Interviewer: The target is an FGGY family carbohydrate kinase from Actinomycetes.

Its sequence is: MTAAVAAVDLGATSGRVILGHVGRGTLETTTIARFENAPLRLGDGLHGDIPGLYAAALRGLRDAFRAEPAIASIGVDSWAVDYGLLRDGRLLGLPFHYRDARTERGVGSAHARVPYPELFSRNGLQFLPFTTLYQLAAEPPEVLAIADTALLVPDLIAYWLTGRARAELTNASTTGLLNARTRRWDDELAARLGVPSAT

The starting minibinder is: MSRAERLIARVAEIIARELGLKVEELELVSAYLESDDPGSQAVITFRLGNNTIYAYVDGNTVKVWEVDDETDEVEEVTSQELN

The predicted pose of the binder on its target:
């Protein structure tokens, strides 16, 4: 038996839709679509063009289903750490790009509350100023108060495709809010950093 | 743990060992299980940097390929038993 699977790969500078036919002793792959990923400079900062990437991915997936109607699963992956905030399923603004300057404020706020060595002991991540926890620490408190959900970019795209919001474990580990030993969201760390709990 | 979760974890461990990686370097892209029955077929896909890794599971056997996304070259990573 051969199973057809589609993958949407959203890299830092380009995206792809790949169709794989995988069976007993055989693998055949086809790149259905390639498209650019270019961040947008807007009035409030640098953002990912997530709706544009979604539209391109959807066109590529449509072409993949046209080529293979029996696609059994779809996966989405993207560059890490960036996220969208939602309220009642609605996006609360275009996600910020990890290269945006706001992360400097987030680093300052976070380290004032929890020193870096303690962060590392909990999450196992080397210091990178664009990590999700620092970006969340830079969010205005009134925006965090409105939001009910935060989805990393690949999970946001998957949510738009399926109607279901869920975090993938591998993606969660890049946030800095997953405890490295338990592999669960570290709600105590989130509370100390002044960011919303993932629960 | 579900059959899917156990299978994904086991396959990731095998791939990480064969390639000399930490399991955390593999990002799960998708998992398709033919059915809930033990021994039914499954396809699990991972991202490793710019490469796509496909794993085909059939009963107690797994075959894994790595595809170089720039060249489309395919290499077999392993073909072995899960246990």
């Amino acid at each position: 038996m051969t199973a057809a699977v589609a993958a949407v790969d959203l890299g830092a500078t380009s995206g792809r839709v790949i169709l794989g036919h995988v069976g007993r002793g055989t693998l055949e792959t086809t790149t259905i679509a390639r498209f650019e990923n270019a961040p947008l400079r807007l009035g409030d900062g640098l953002h990912g063009d997530i709706p544009g990437l979604y539209a391109a991915a959807l066109r590529g997936l449509r072409d993949a289903f046209r080529a293979e109607p029996a696609i059994a699963s779809i996966g989405v992956d993207s560059w890490a750490v960036d996220y969208g905030l939602l309220r009642d399923g609605r996006l609360l603004g275009l996600p910020f790009h990890y290269r945006d300057a706001r992360t400097e404020r987030g680093v300052g706020s976070a380290h004032a509350r929890v020193p870096y060595p303690e962060l590392f002991s909990r999450n196992g991540l080397q210091f990178l100023p664009f990590t999700t926890l620092y970006q969340l620490a830079a969010e205005p408190p009134e925006v965090l108060a409105i939001a009910d959900t935060a989805l990393l970019v690949p999970d946001l795209i998957a949510y738009w495709l399926t109607g279901r919001a869920r975090a993938e474990l591998t993606n969660a580990s890049t946030t800095g809010l997953l405890n490295a030993r338990t592999r669960r969201w570290d709600d105590e760390l989130a509370a100390r950093l002044g960011v919303p709990s993932a629960t | 743990m579900s059959r899917a979760e156990r299978l994904i974890a086991r396959v990731a461990e095998i791939i990480a060992r064969e390639l000399g990686l930490k399991v955390e370097e593999l990002e799960l892209v998708s998992a398709y299980l033919e059915s809930d029955d033990p021994g039914s077929q499954a396809v699990i896909t991972f991202r490793l940097g710019n490469n796509t890794i496909y794993a085909y599971v059939d009963g107690n056997t797994v075959k894994v390929w790595e595809v170089d996304d720039e060249t489309d070259e395919v290499e077999e990573v392993t073909s072995q038993e899960l246990n």

Designer: Every structure and effect here comes from comparing computer predictions, and none is measured.

Interviewer: Compared with the starting design, our incumbent, does a variant with E27D, Y54F and W65F improve predicted binding?

Designer: No, predicted binding declines sharply. In the incumbent, the binder's Y54 and W65 share the target's V22 and L27, while its loop residue E27 rests against target T170. The variant has no reliable placement, so I cannot say which edit hurts.

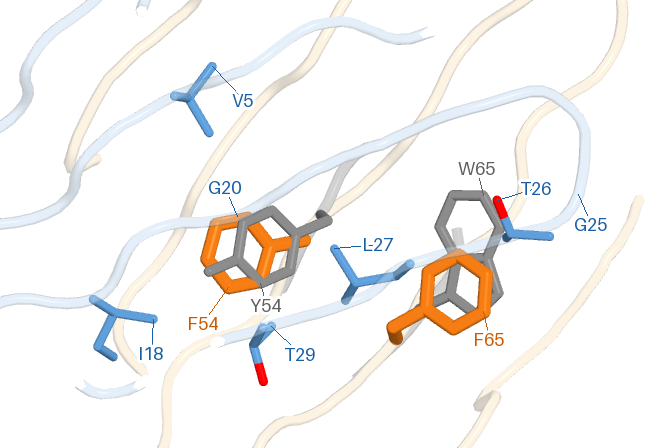
Y54F and W65F near target V5, L27 and T29, with old side chains gray, new ones orange and target residues blue. Only one of the repeated predictions is pictured each time, with dashes for its possible hydrogen bonds; the discussion ignores those that don't recur across predictions.

Interviewer: If the binder carried E27W, A31V and E34V, would modelled binding get stronger?

Designer: No, it is predicted to weaken greatly. The binder's E27 lies near the like-charged target D77, A31 grazes target S73, and E34 meets target M1. Removing a repulsion sounds helpful, but this more hydrophobic combination finds no dependable pose.

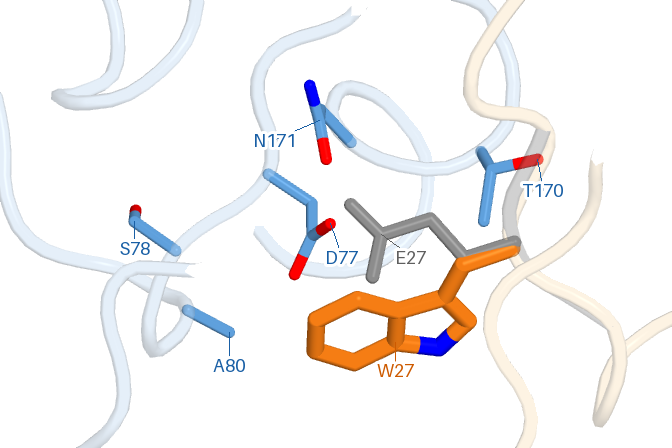
E27W laid onto the earlier pose, near target D77 and T170.

Interviewer: Is a variant with A31F and Y54W predicted to bind less well?

Designer: Yes, weaker binding is predicted. The binder's F31 gains a backbone hydrogen bond to target S73. On its third strand, W54 keeps target L27 and T29 but trades V5 and V22 for G20. The larger ring may fit that hydrophobic patch less well, though neither edit is isolated.

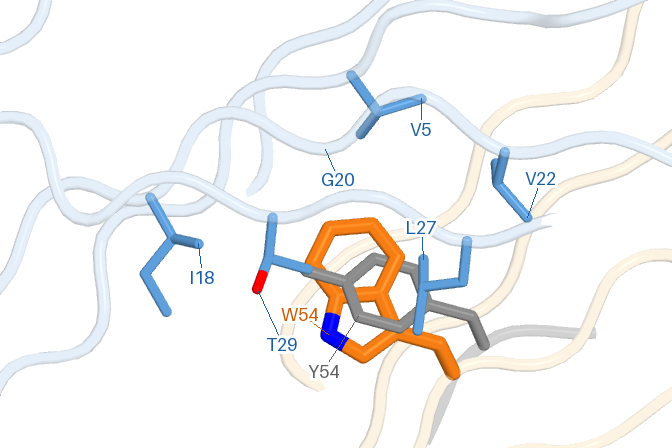
Y54W among target V5, G20, V22, L27 and T29.

Interviewer: Does the version with L28N and T52I improve on the incumbent?

Designer: Yes, predicted binding improves, and both edits carry forward. On the binder's third strand, T52 only brushes target I18, whereas I52 packs against I18 and D9. Replacing a hydroxyl with more hydrocarbon plausibly suits that isoleucine neighbor. The binder's N28 makes no lasting contact, but it may also contribute. Elsewhere, binder D69 gains a salt bridge to target R34.

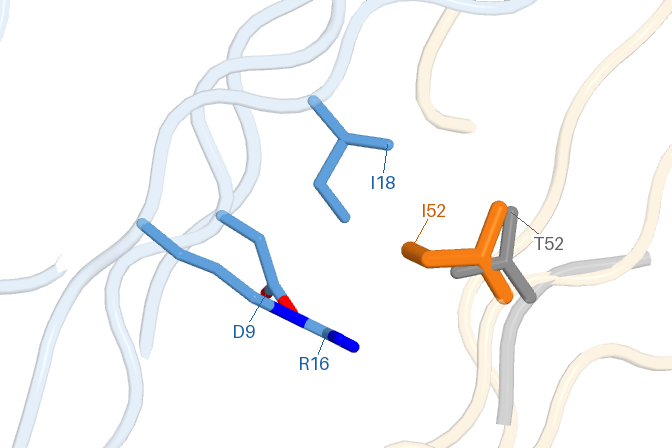
T52I beside target D9, R16 and I18.

Interviewer: Would E27N, E34L and V43W strengthen computed binding?

Designer: No, it is predicted to be much weaker, with no trustworthy pose. The binder's V43, on its second strand, sits against target V5 and V22. Tryptophan may be too large there, but the two loop edits cloud that inference.

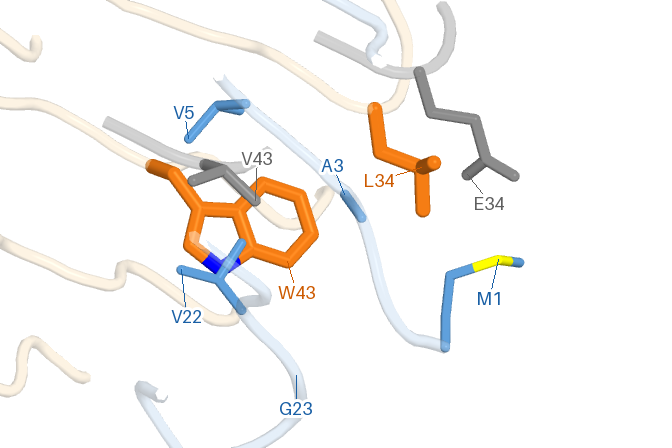
V43W and E34L near target M1, V5 and V22.

Interviewer: Is weaker binding expected with R47V and Y56I?

Designer: Yes, far weaker binding is expected. The binder's R47, on the second strand, forms salt bridges with target D9 and D77. Valine still touches D77 but cannot pair with either charge. On the third strand, I56 keeps target V22 but loses the tyrosine's reach to G23 and R24. Either loss could matter.

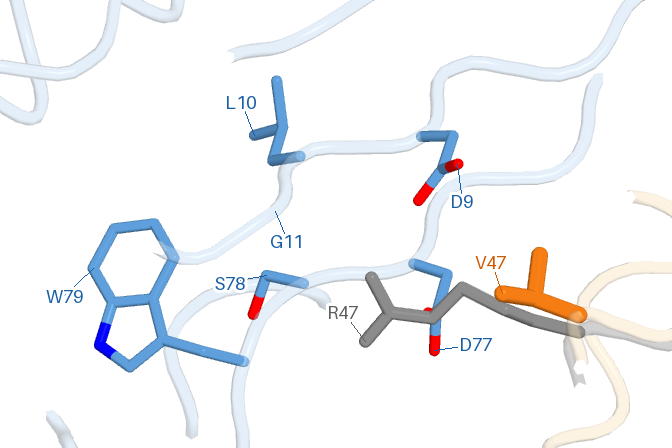
R47V near target D9, D77 and S78.

Interviewer: Is predicted binding improved by E27W, N28S and V43L?

Designer: No, modelled binding falls steeply, and the binder has no credible placement. Even leucine might crowd target V5 and V22, where the binder's valine fits. However, both V43 replacements come with an E27 edit, and every variant changing E27 has lost its pose, so the cause stays open.

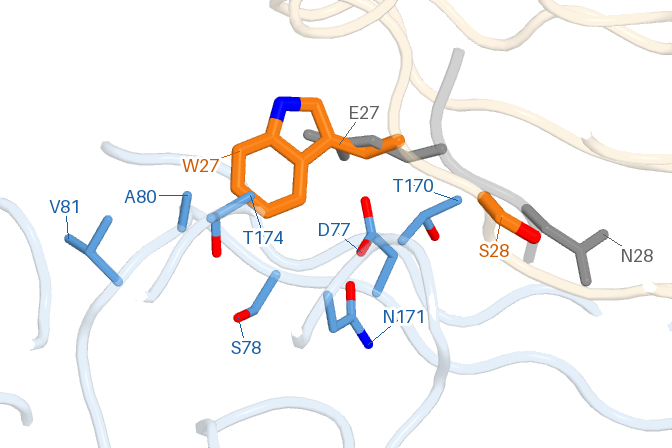
E27W and N28S near target D77, S78 and T170.

Interviewer: If the binder carried Q41Y, T61R and K63H, would it be expected to bind more strongly?

Designer: Yes, it is predicted to, and this becomes the incumbent. The binder's loop residue Q41 touches target M1, while Y41 covers A3 as well, perhaps because a ring offers a broader surface. On the fourth strand, H63 keeps the lysine's contact with target G25, and R61 has no steady partner. Binder Y56 also gains a hydrogen bond to the backbone of target M1.

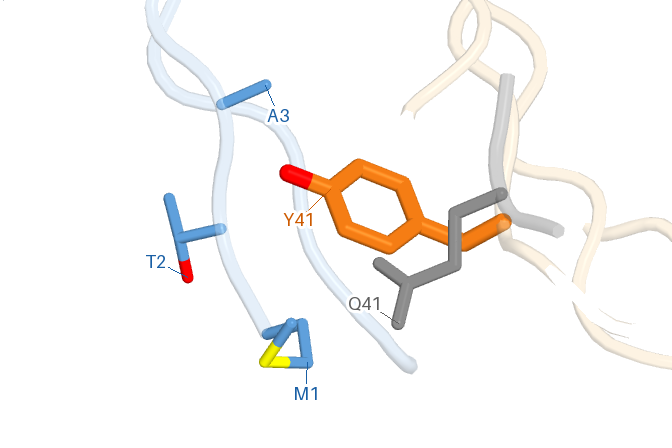
Q41Y beside target M1, T2 and A3.

Interviewer: Is poorer binding predicted for S30G, A31E and D72N?

Designer: Yes, much poorer binding is predicted, and the pose is uncertain. The binder's S30 and A31 skim the target strand around S73, and its D72 skims target T31. Such light contacts do not explain the drop. Glycine might loosen the binder's first strand, but that is conjecture.

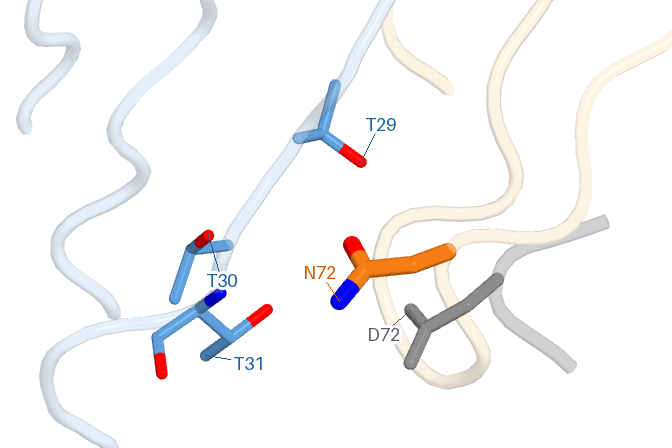
D72N laid onto the earlier pose, near target T29, T30 and T31.

Interviewer: Against the incumbent, do V29G, S30T and H63W improve modelled binding?

Designer: Yes, predicted binding improves, and all three are kept. The pose shifts. The binder's G29 gives up valine's packing on target G75 and D77. Its T30, where serine hardly touched, packs on G75 and hydrogen-bonds to D77 and the V76 backbone. Threonine suits strands and keeps a hydroxyl, and glycine may make room for it. Binder N28 now bonds to the backbone of target S78, while the broad W63 ring covers target R24 as well as G25. The credit cannot be divided among the edits.

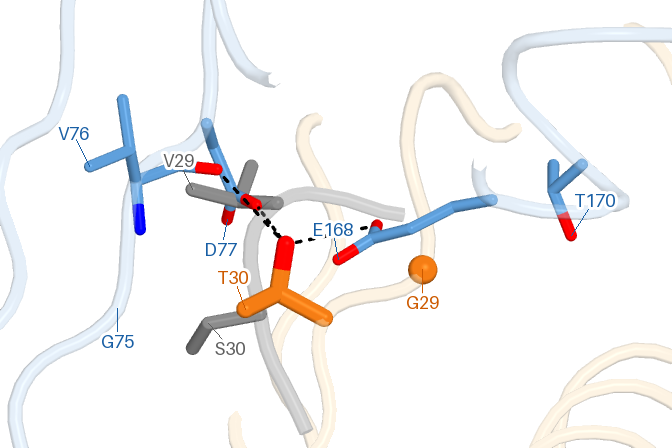
S30T and V29G near target G75, V76 and D77, with the old binder laid onto the new pose.

Interviewer: Would computed binding get stronger with R47T and Y56Q?

Designer: No, it is predicted to weaken greatly. The binder's T47 hydrogen-bonds to target D77 but loses the salt bridge to D9. Its Q56 keeps target V22 and bonds to the G25 backbone, but leaves G23 and R24. Binder T30 also loses its hydrogen bonds. The new polar contacts apparently do not repay these losses.

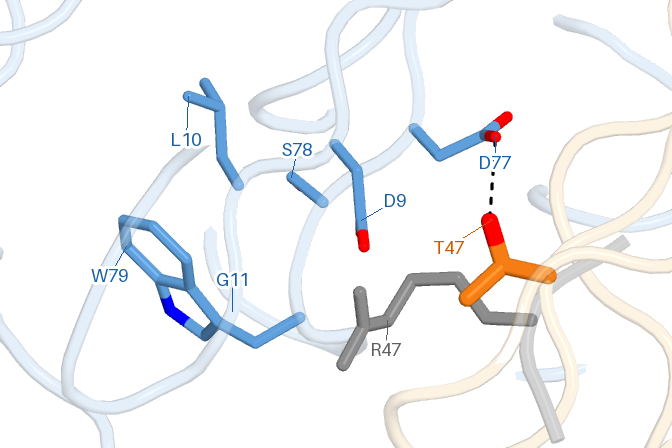
R47T near target D9, D77 and S78.

Interviewer: Is a variant with I8L, Y32W and Y54H expected to bind less well?

Designer: Yes, far less well in the prediction, with no settled pose. On the binder's first strand, Y32 lies across target V5, A7 and S73 through G75, where tryptophan may not fit. Histidine would offer target L27 and T29 a smaller, more polar ring than binder Y54. The helix residue I8 only grazes target T170, but its edit cannot be excluded.

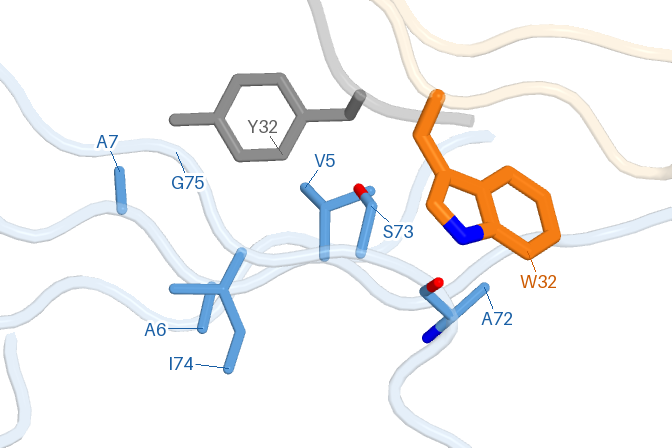
Y32W among target V5, A7, S73, I74 and G75.

Interviewer: Has predicted binding improved in the version with F46L and R47N?

Designer: No, computed binding declines. The binder's L46 loses a faint contact with target D77. Its N47 hydrogen-bonds to D77, but the salt bridge to target D9 disappears, as do binder T30's hydrogen bonds. Every R47 replacement has fared worse, suggesting that a long, positive side chain suits this acidic spot, although each comes with another edit.

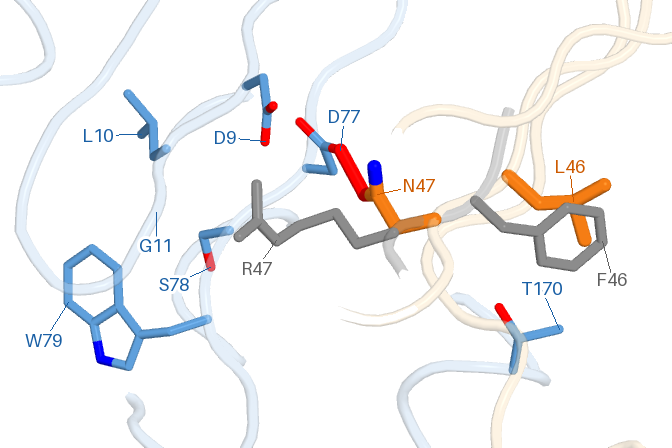
R47N and F46L near target D9, D77 and S78.

Interviewer: If the binder carried M1I and T30Y, would modelled binding strengthen?

Designer: No, it is expected to weaken. The binder's I1 loses methionine's contact with target L169. Its Y30 stays on target G75 and bonds to the I74 backbone, but gives up the bonds to V76 and D77. Tyrosine probably holds its hydroxyl too far out to replace threonine's.

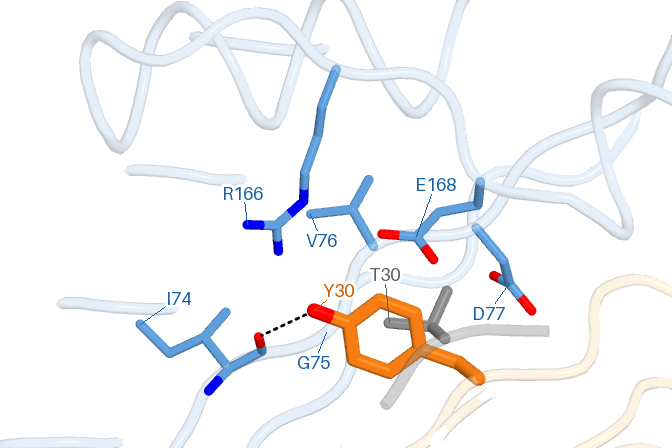
T30Y near target I74, G75, V76 and D77.

Interviewer: Is weaker binding predicted with E5W and Y41T?

Designer: Yes, weaker binding is expected. On the binder's helix, W5 gains a contact with target L169, but T41 loses the tyrosine's contact with target A3. Hydrogen bonds from binder N28, T30 and T45 also vanish. This fits a useful role for Y41, though W5 could instead be disturbing the pose.

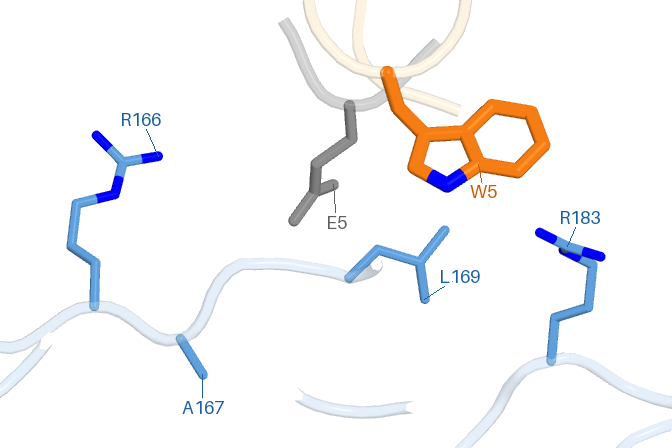
E5W near target R166, L169 and R183.

Interviewer: Do K22D, E34A and N50D improve computed binding over the incumbent?

Designer: No, predicted binding is on a par, and the incumbent stays. The binder's loop positions 22 and 34 have no steady target contact before or after. Its D50 loses the backbone hydrogen bond that N50 makes to target R16, at little apparent cost.

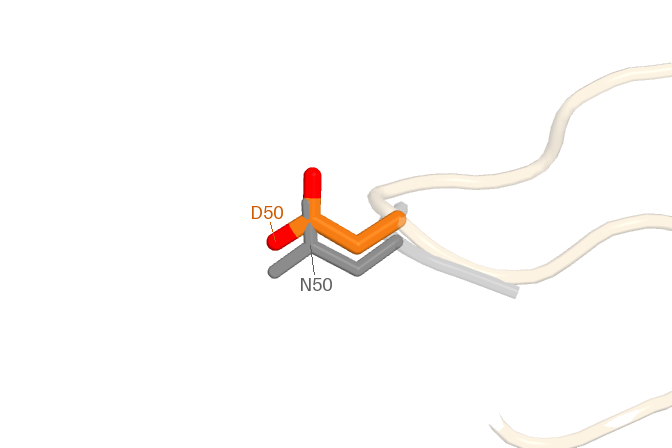
N50D, with no target residue close enough to be drawn.

Interviewer: Which design is best overall?

Designer: The one carrying L28N, V29G, S30T, Q41Y, T52I, T61R and K63W, the last by way of histidine. It is predicted to bind far better than the start, with a confidently modelled interface.

Its sequence is: MSRAERLIARVAEIIARELGLKVEELENGTAYLESDDPGSYAVITFRLGNNIIYAYVDGNRVWVWEVDDETDEVEEVTSQELN

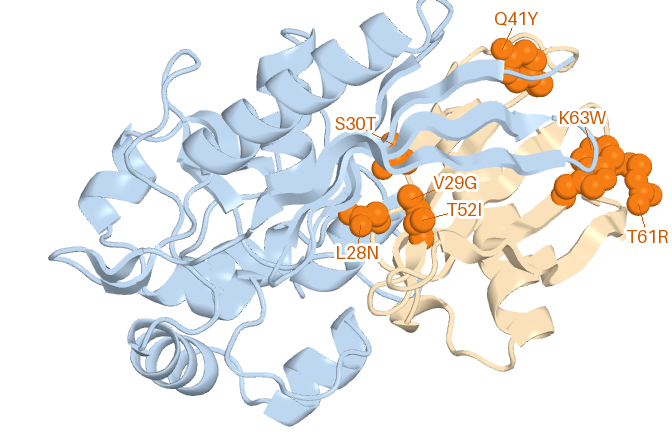
The whole final complex, with the target pale blue, the binder pale orange and side chains that differ from the start as orange spheres.

Interviewer: What does this target want from a binder?

Designer: The predictions favor hydrophobic and aromatic side chains over the target's strands and the adjoining turn. The binder's Y32 and compact V43 cover target V5, Y41 meets A3, and I52 meets I18. Binder Y54, Y56, W63 and W65 spread over the target's V22 to T29.

Around target D77 and S78, they favor small polar side chains, the binder's N28, T30 and T45, with glycine at 29. They also favor complementary charges: binder R47 against target D9, D58 against R24, and D69 against R16 and R34.

They argue against shortening and neutralizing the binder's R47, enlarging T30 or V43, replacing the tyrosines at 32, 41, 54 and 56, or changing E27. All these edits come in combinations, so the advice on any single position remains an inference.